The binder covers a patch of beta strands and neighbouring loops on a blue (type 1) copper domain-containing protein from Pseudomonadota. The patch offers a strand edge for backbone hydrogen bonds and, beside it, a face dotted with valines and a tyrosine.

The target sequence: MSHESDGEDEDHHSEGGHQVSEGHGHDDSHADEAHHDSGIGKPGDANSVDRVISVVMDDTMRFIPDSFEVVAGETIQFYVVNQGKLAHEFVLGSAEEIKEHHELMKKFPGMEHDEPNSISLDTNGAGTVTWSFTNAGVVDIACLKPGHLEGGMKGSVTVQ

The starting design, a 93-residue minibinder: QKRHLRVLEVAQKLHDYMDKKKNATDAEALDFLKKNGVTVDDLVDVIEEELGVRIDTSGLGEAVGENMALYFVKNNRKKFKKAEKKKKKALSQ

Here is the predicted structure of the unmutated complex.
Amino acid sequence: MSHESDGEDEDHHSEGGHQVSEGHGHDDSHADEAHHDSGIGKPGDANSVDRVISVVMDDTMRFIPDSFEVVAGETIQFYVVNQGKLAHEFVLGSAEEIKEHHELMKKFPGMEHDEPNSISLDTNGAGTVTWSFTNAGVVDIACLKPGHLEGGMKGSVTVQ
Amino acid sequence: QKRHLRVLEVAQKLHDYMDKKKNATDAEALDFLKKNGVTVDDLVDVIEEELGVRIDTSGLGEAVGENMALYFVKNNRKKFKKAEKKKKKALSQ
Repeated sequence: MSHESDGEDEDHHSEGGHQVSEGHGHDDSHADEAHHDSGIGKPGDANSVDRVISVVMDDTMRFIPDSFEVVAGETIQFYVVNQGKLAHEFVLGSAEEIKEHHELMKKFPGMEHDEPNSISLDTNGAGTVTWSFTNAGVVDIACLKPGHLEGGMKGSVTVQ
Repeated sequence: QKRHLRVLEVAQKLHDYMDKKKNATDAEALDFLKKNGVTVDDLVDVIEEELGVRIDTSGLGEAVGENMALYFVKNNRKKFKKAEKKKKKALSQ
């Protein structure tokens, strides 16, 4: 068991503002991960989207809206826009994944992450995150720019 | 369905306009659509039908809706072109 991360990257060249990484471990052992899909779901195919949901980020350290309801198995494309002057992120993750990513950002605050579950946007930027919510449960949303999560910049997706 | 075809035709004209005017801004693109009589609601209807998606229009403001709709028109040019040809054929004699 053990978890292997394998990044699968997929570049989208519609607007050179973001890249999508597909990837997820392929270990077939007994504790791993699996592969399972014990996590928050998987990267979605932008050509096979069920719903489009718009999300605004602003300098009050909020996602607007900050709470979403989806059905297990849906592929959602979040259209995310930053209306603030500060850079903001929209990151989907489990509580554990958010915590780990948050600690990494503290150590490397200028690092950009090019993962399919997230997007980082400068002022007036916009883009999408496309995600398939395969399992019922709760998926967290956070901005992991230094200080922003602590300022309340978080939300959730309830998958039922 | 004639309105749907009209919107698809204007989308093709927008794509041509953007190809000729390198670096066209989103504001210029939205103005083009407005001058051709295409509303955001028109675009949303066509996007939903042609892409098979449901757009959640919870009230985030008109500007967000406009830029979102434009994003999908810009990023699905082939599907829109194919849809326009198909609809035109179905409606002609």

Every structure and effect on binding here is a computed estimate, and none has been measured.

At the start, a short binder strand, Arg54 to Asp56, pairs with the backbone of target Asp50 and Val52, and Asp56 forms a salt bridge with target Arg51. The binder's Val53 and Leu60 sit in loops on either side. Its fourth helix lays Val64, Met68, Tyr71 and Phe72 across target Val52, Gln77, Tyr79, Val81 and Thr128. Each step swaps binder residues in the best design so far and is compared with that design.

Is swapping Leu51 to Phe, Asn67 to Phe and Lys79 to Pro bad news for binding? Yes, the prediction is far worse, with no reliable placement on the target. The original residues only graze target Val49, Tyr79 and Asn47, respectively, so lost contacts explain little. All three sit in helices, where proline in particular can be disruptive, but the swaps cannot be judged separately.

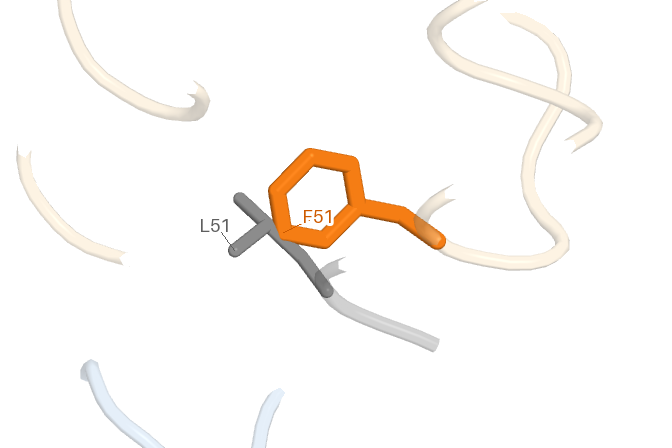
Leu51 to Phe, with the old side chain gray and the new one orange; target residues are blue in these close-ups, though none is near enough to appear here. The close-ups each come from a single predicted structure, whose polar contacts are dashed; the text follows the consensus of the predictions, so the two can differ.

How should Tyr71 to Gln rank against the starting design? Below it, in predicted binding. The tyrosine rests on target Tyr79 and Thr128, whereas glutamine reaches only Tyr79. The binder shifts, gaining a backbone hydrogen bond to target Ser54 but losing packing elsewhere on Val52 and Gln77. A broad ring probably covers this spot better than a slim polar chain.

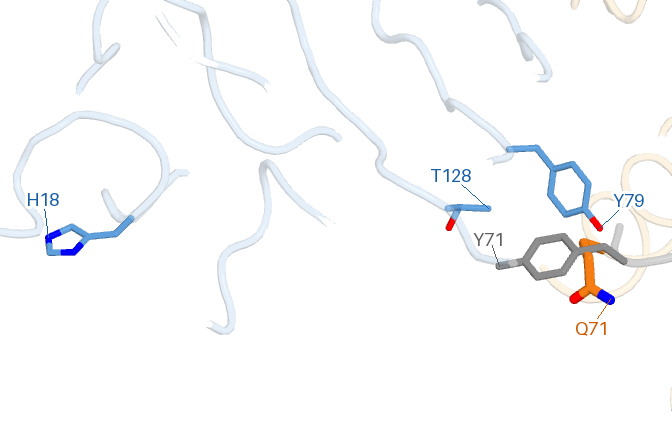
Tyr71 to Gln, with target His18, Tyr79 and Thr128.

Would Phe72 to Leu tighten or loosen the grip? Tighten it, the model predicts, making this the best design so far. Leucine keeps the helix's contact with target Val52 and gives up Gln77. Elsewhere a little packing is lost, but Asp56 gains a backbone hydrogen bond to target Ser54, and Lys79 bonds to the backbone of target Asn47. The smaller hydrophobic side chain may let the binder settle more comfortably.

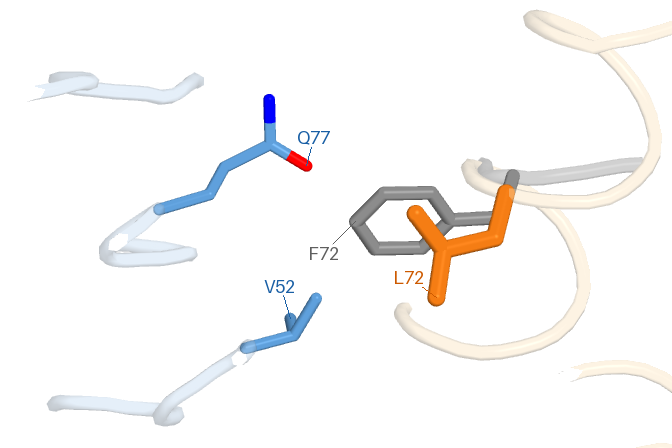
Phe72 to Leu, with target Val52 and Gln77.

Is Met68 to Phe bad news for the Leu72 design? Yes, computed binding is much worse. Methionine lies on target Val52 and Tyr79, and phenylalanine touches these and Ser54 as well. However, the binder moves, pulling Val53 off target Val49 and Leu60 off target Ile64 and Pro65. The rigid ring seems to fit poorly where the flexible chain could adapt.

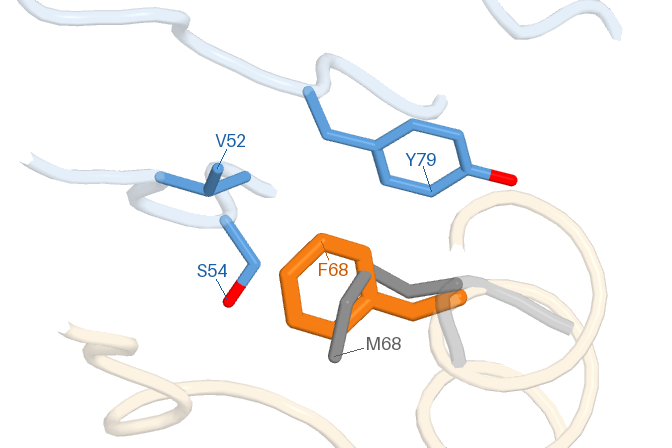
Met68 to Phe, with target Val52, Ser54 and Tyr79.

Where does a variant with Leu60 to Glu, Asn67 to His and Tyr71 to Trp rank? Below the best design so far, by prediction. Leu60 nestles against target Ser54, Val56, Ile64 and Pro65, of which glutamate keeps only Val56. His67 skims target Tyr79 as asparagine did, while Trp71 adds target Gln77 but loses the tyrosine's hydrogen bond to Thr128. A charge in a greasy niche is a plausible cost, though it is not tested alone.

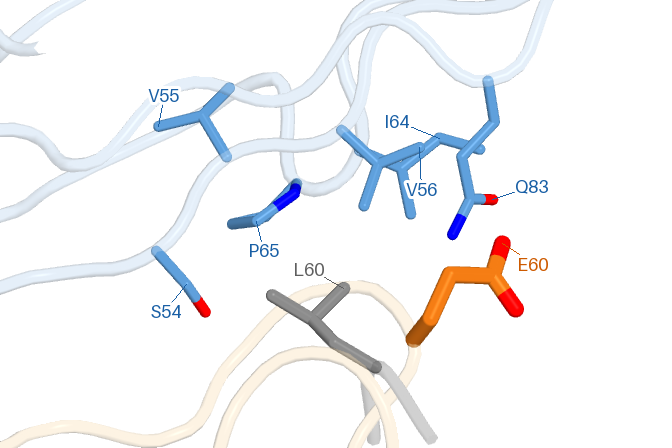
Leu60 to Glu, with target Ser54, Val55, Val56, Ile64, Pro65 and Gln83.

Does Met68 to Gln strengthen or weaken the hold? It is predicted to weaken it greatly. Glutamine still meets target Val52 and Tyr79 and adds a hydrogen bond to Ser54. Salt bridges appear elsewhere, although Lys79 loses its bond to target Asn47. The contacts alone do not explain the drop, but burying an amide may be costly. Taken with the phenylalanine result, this suggests the position needs both flexibility and a nonpolar surface.

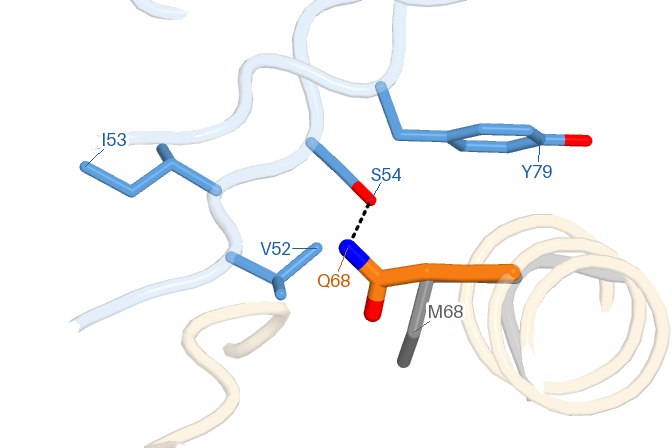
Met68 to Gln, with target Val52, Ile53, Ser54 and Tyr79.

Would Val53 to Ala, Asp56 to Glu and Asn67 to Ser be bad news together? Yes, the computed result is far worse, and the model cannot settle on a bound arrangement. Val53 had covered target Val49, Asp50 and Val52, Asp56 had paired with the target strand, and Asn67 had brushed target Tyr79. With no trustworthy new contacts to inspect, no single swap can be blamed.

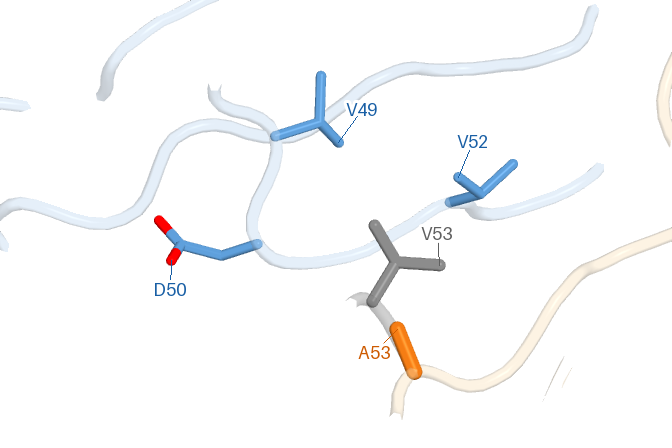
Val53 to Ala, with target Val49, Asp50 and Val52.

How do Val53 to Ile, Arg54 to Val and Ile55 to Met compare with the best design so far? They fall below it in modelled binding. Ile53 covers the same target residues as valine, Val54 keeps the backbone bonds to target Asp50 and Val52, and Met55 remains on the fringe of Val52. The binder even adds contacts further along, so the interface gives no clear reason for the decline.

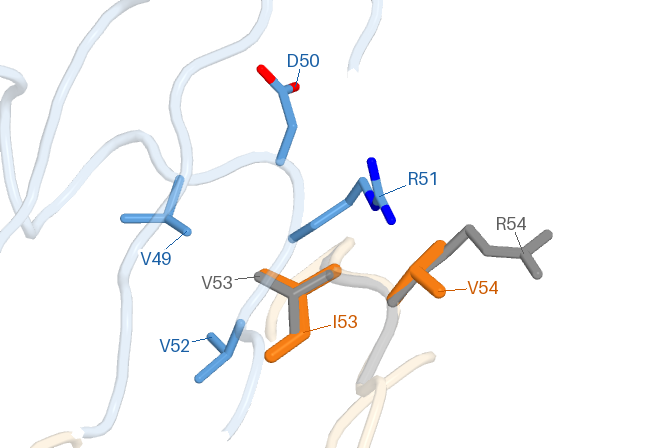
Val53 to Ile and Arg54 to Val, with target Val49, Asp50, Arg51 and Val52.

Would Val53 to Ala, Arg54 to Met and Ile55 to Gln tighten or loosen the grip? Loosen it sharply, according to the prediction, which yields no convincing complex. These residues had run along the target from Val49 to Val52, with Arg54 supplying backbone hydrogen bonds. Methionine could make those too, so the trouble may lie in how the whole stretch holds its shape.

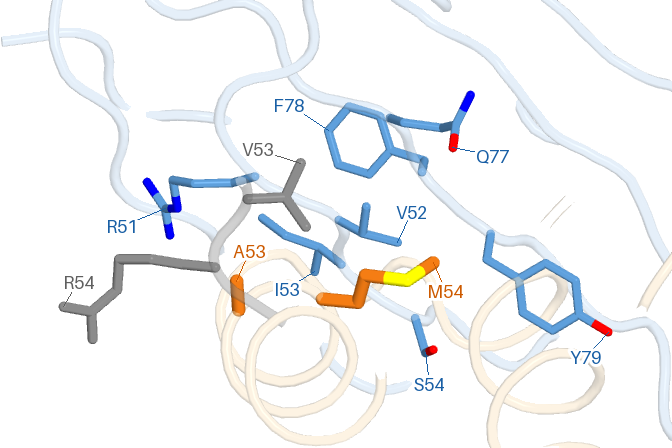
Arg54 to Met and Val53 to Ala, with target Arg51, Val52, Ile53, Ser54, Gln77, Phe78 and Tyr79.

Is it bad news to swap Val53 to Leu, Arg54 to Tyr and Leu72 back to Phe? Yes, predicted binding falls a long way. Leu53 holds target Val52 but leaves Val49 and Asp50. Tyr54 leans on target Arg51 and loses the backbone bond to Asp50, while Phe72 touches Val52 as leucine did. Asp56 also loses its bond to target Ser54, and Leu60 leaves target Ile64 and Pro65. The strand pairing appears to fray at both ends.

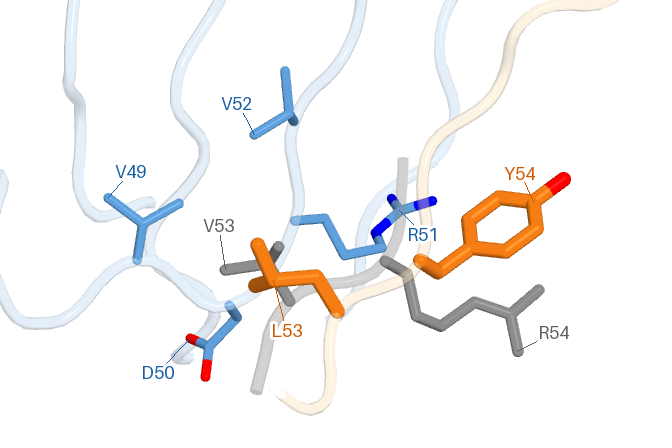
Arg54 to Tyr and Val53 to Leu, with target Val49, Asp50, Arg51 and Val52.

Where should Val53 to Ala, Asp56 to Leu and Met68 to Ile be placed? Far below the best design so far, with no dependable docking predicted. The original residues all meet target Val52, from the loop, strand and helix respectively. Given the other results at position 68, a stiff, branched isoleucine is a reasonable suspect, but only that.

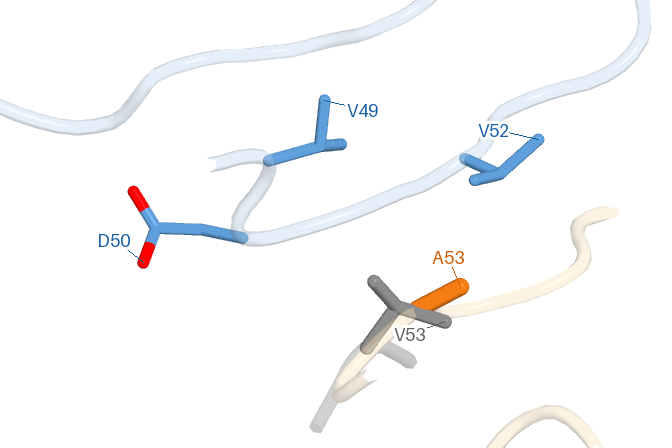
Val53 to Ala, with target Val49, Asp50 and Val52.

Do Arg54 to Gln, Met68 to Glu and Leu72 to Ile firm up the grip or relax it? They relax it severely in the model, which leaves the binder's position uncertain. Arg54 had paired with the target strand, and Met68 and Leu72 had shared target Val52. A charge between target Val52 and Tyr79 is probably unwelcome, although the other swaps may contribute.

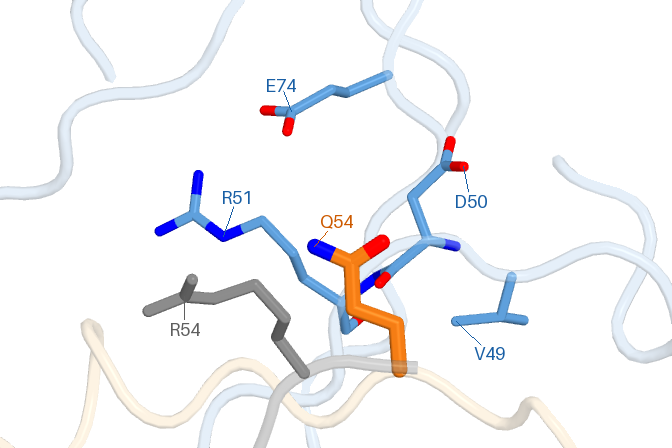
Arg54 to Gln, with target Val49, Asp50, Arg51 and Glu74.

Is Asp56 to Ser, on its own, bad news? Yes, the predicted loss is large, and no credible bound structure emerges. Asp56 bonds to target Val52 and Ser54 through its backbone, which serine could also do, yet the side chain evidently matters. Its negative charge may help hold the strand near target Arg51, its salt bridge partner in several of the modelled complexes.

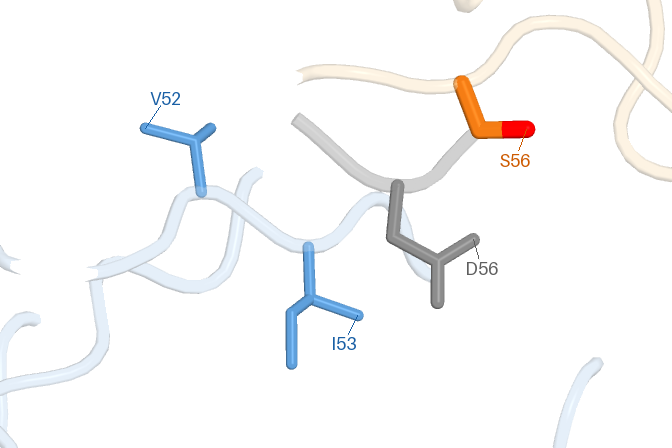
Asp56 to Ser, with target Val52 and Ile53.

How does Val53 to Asn rank? Far below the best design so far in computed binding. Asparagine stays against target Val49 and Asp50 but loses Val52. Further along, Val64 picks up target Val56, while Asp56 loses its backbone bond to target Ser54. A polar amide probably makes a poor neighbour for the target's valines.

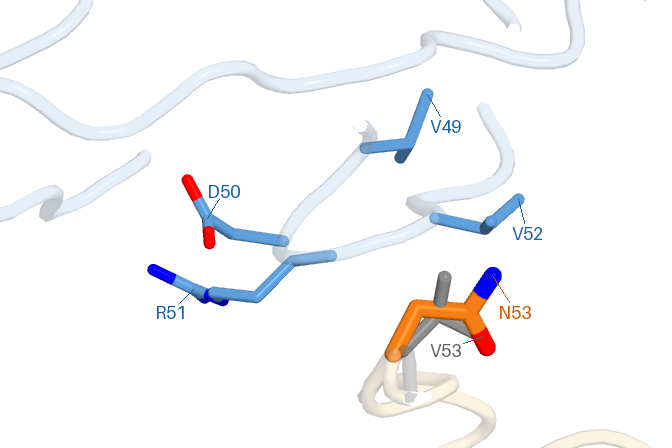
Val53 to Asn, with target Val49, Asp50, Arg51 and Val52.

Would Asp56 to Glu, Asn67 to Gln and Lys79 to Arg tighten or loosen the grip? Tighten it, by prediction, and all three swaps join the best design so far. Glu56 keeps the backbone pairing, forms a salt bridge with target Arg51 and packs on target Ile53. Gln67 rests on target Tyr79, which asparagine only grazed. Arg79 gives up lysine's hydrogen bond and just brushes target Ala46 and Asn47. Longer reach at 56 and 67 may explain the gain, though Glu56 also appeared in a much poorer combination, so its company matters.

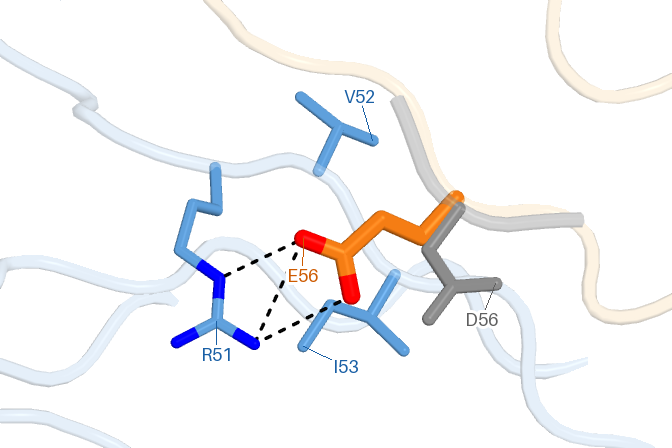
Asp56 to Glu, with target Arg51, Val52 and Ile53.

Are Glu56 to Lys, Leu60 to Ala and Asn76 to Leu bad news for this design? Yes, modelled binding is much worse, with no clear fit to the target. Lysine would put a positive charge where glutamate pairs with target Arg51. Alanine would remove most of the side chain lying against target Val55, Val56, Ile64 and Pro65. Either could hurt, whereas Asn76 had made only glancing contact with target Asn47.

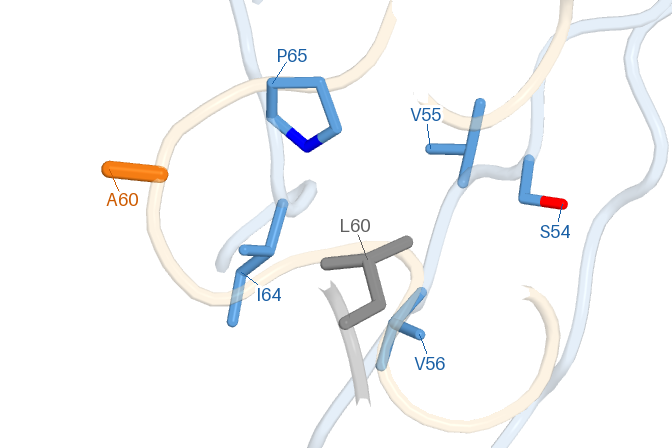
Leu60 to Ala, with target Ser54, Val55, Val56, Ile64 and Pro65.

How should Val53 to Ala, Ile55 to Leu and Ser58 to Pro rank against the best design so far? Above it, in predicted binding, so these swaps are kept. Ala53 retains target Val49 and Asp50 but leaves Val52, where Leu55 now packs more fully than isoleucine did. Pro58 settles on target Ile53 and Pro65, where serine hardly reached, and may stiffen the loop. Gln67 gains a hydrogen bond to target Tyr79 and contact with Val81, while Tyr71 loses its bond to target Thr128. Ala53 featured in several very poor variants, so its new neighbours may be compensating for its small size.

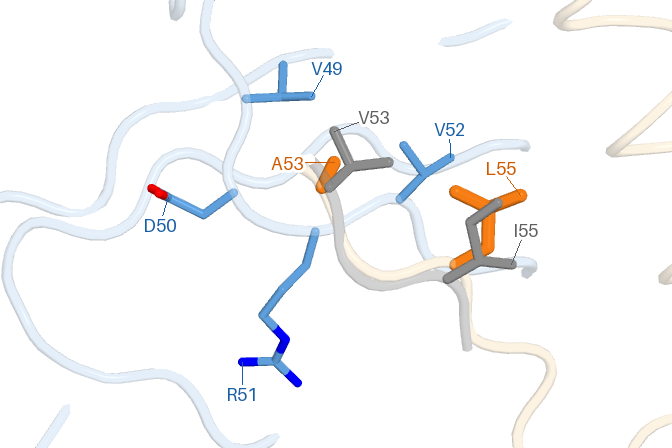
Val53 to Ala and Ile55 to Leu, with target Val49, Asp50, Arg51 and Val52.

That last variant is the best overall, with a confidently modelled interface and predicted binding far better than the start. It carries Ala53, Leu55, Glu56, Pro58, Gln67, Leu72 and Arg79.

The final sequence: QKRHLRVLEVAQKLHDYMDKKKNATDAEALDFLKKNGVTVDDLVDVIEEELGARLETPGLGEAVGEQMALYLVKNNRKRFKKAEKKKKKALSQ

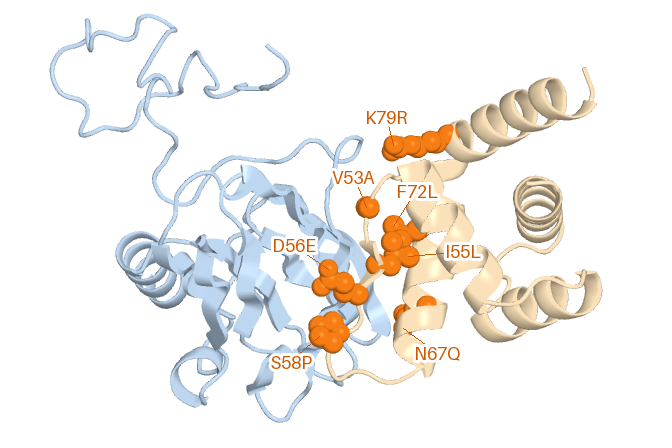
The whole final complex, with the target pale blue, the binder pale orange and the side chains that differ from the start as orange spheres.

For this target, the predictions favor a binder strand at 54 to 56 paired with the backbone of target Asp50, Val52 and Ser54, with an acidic side chain at 56 facing target Arg51. Around it they favor nonpolar packing: a small residue at 53, leucine at 55, proline at 58 and leucine at 60 against target Val56 and Ile64. Several of these preferences were seen only in combination.

On the binder's helix, they favor flexible Met68 and compact Leu72 over target Val52, with Gln67 and aromatic Tyr71 meeting target Tyr79. They argue against a ring or polar group at 68, an amide at 53 or 71, and losing the acid at 56. Extra contacts are a poor guide by themselves, since several variants gain them and still fall in predicted binding.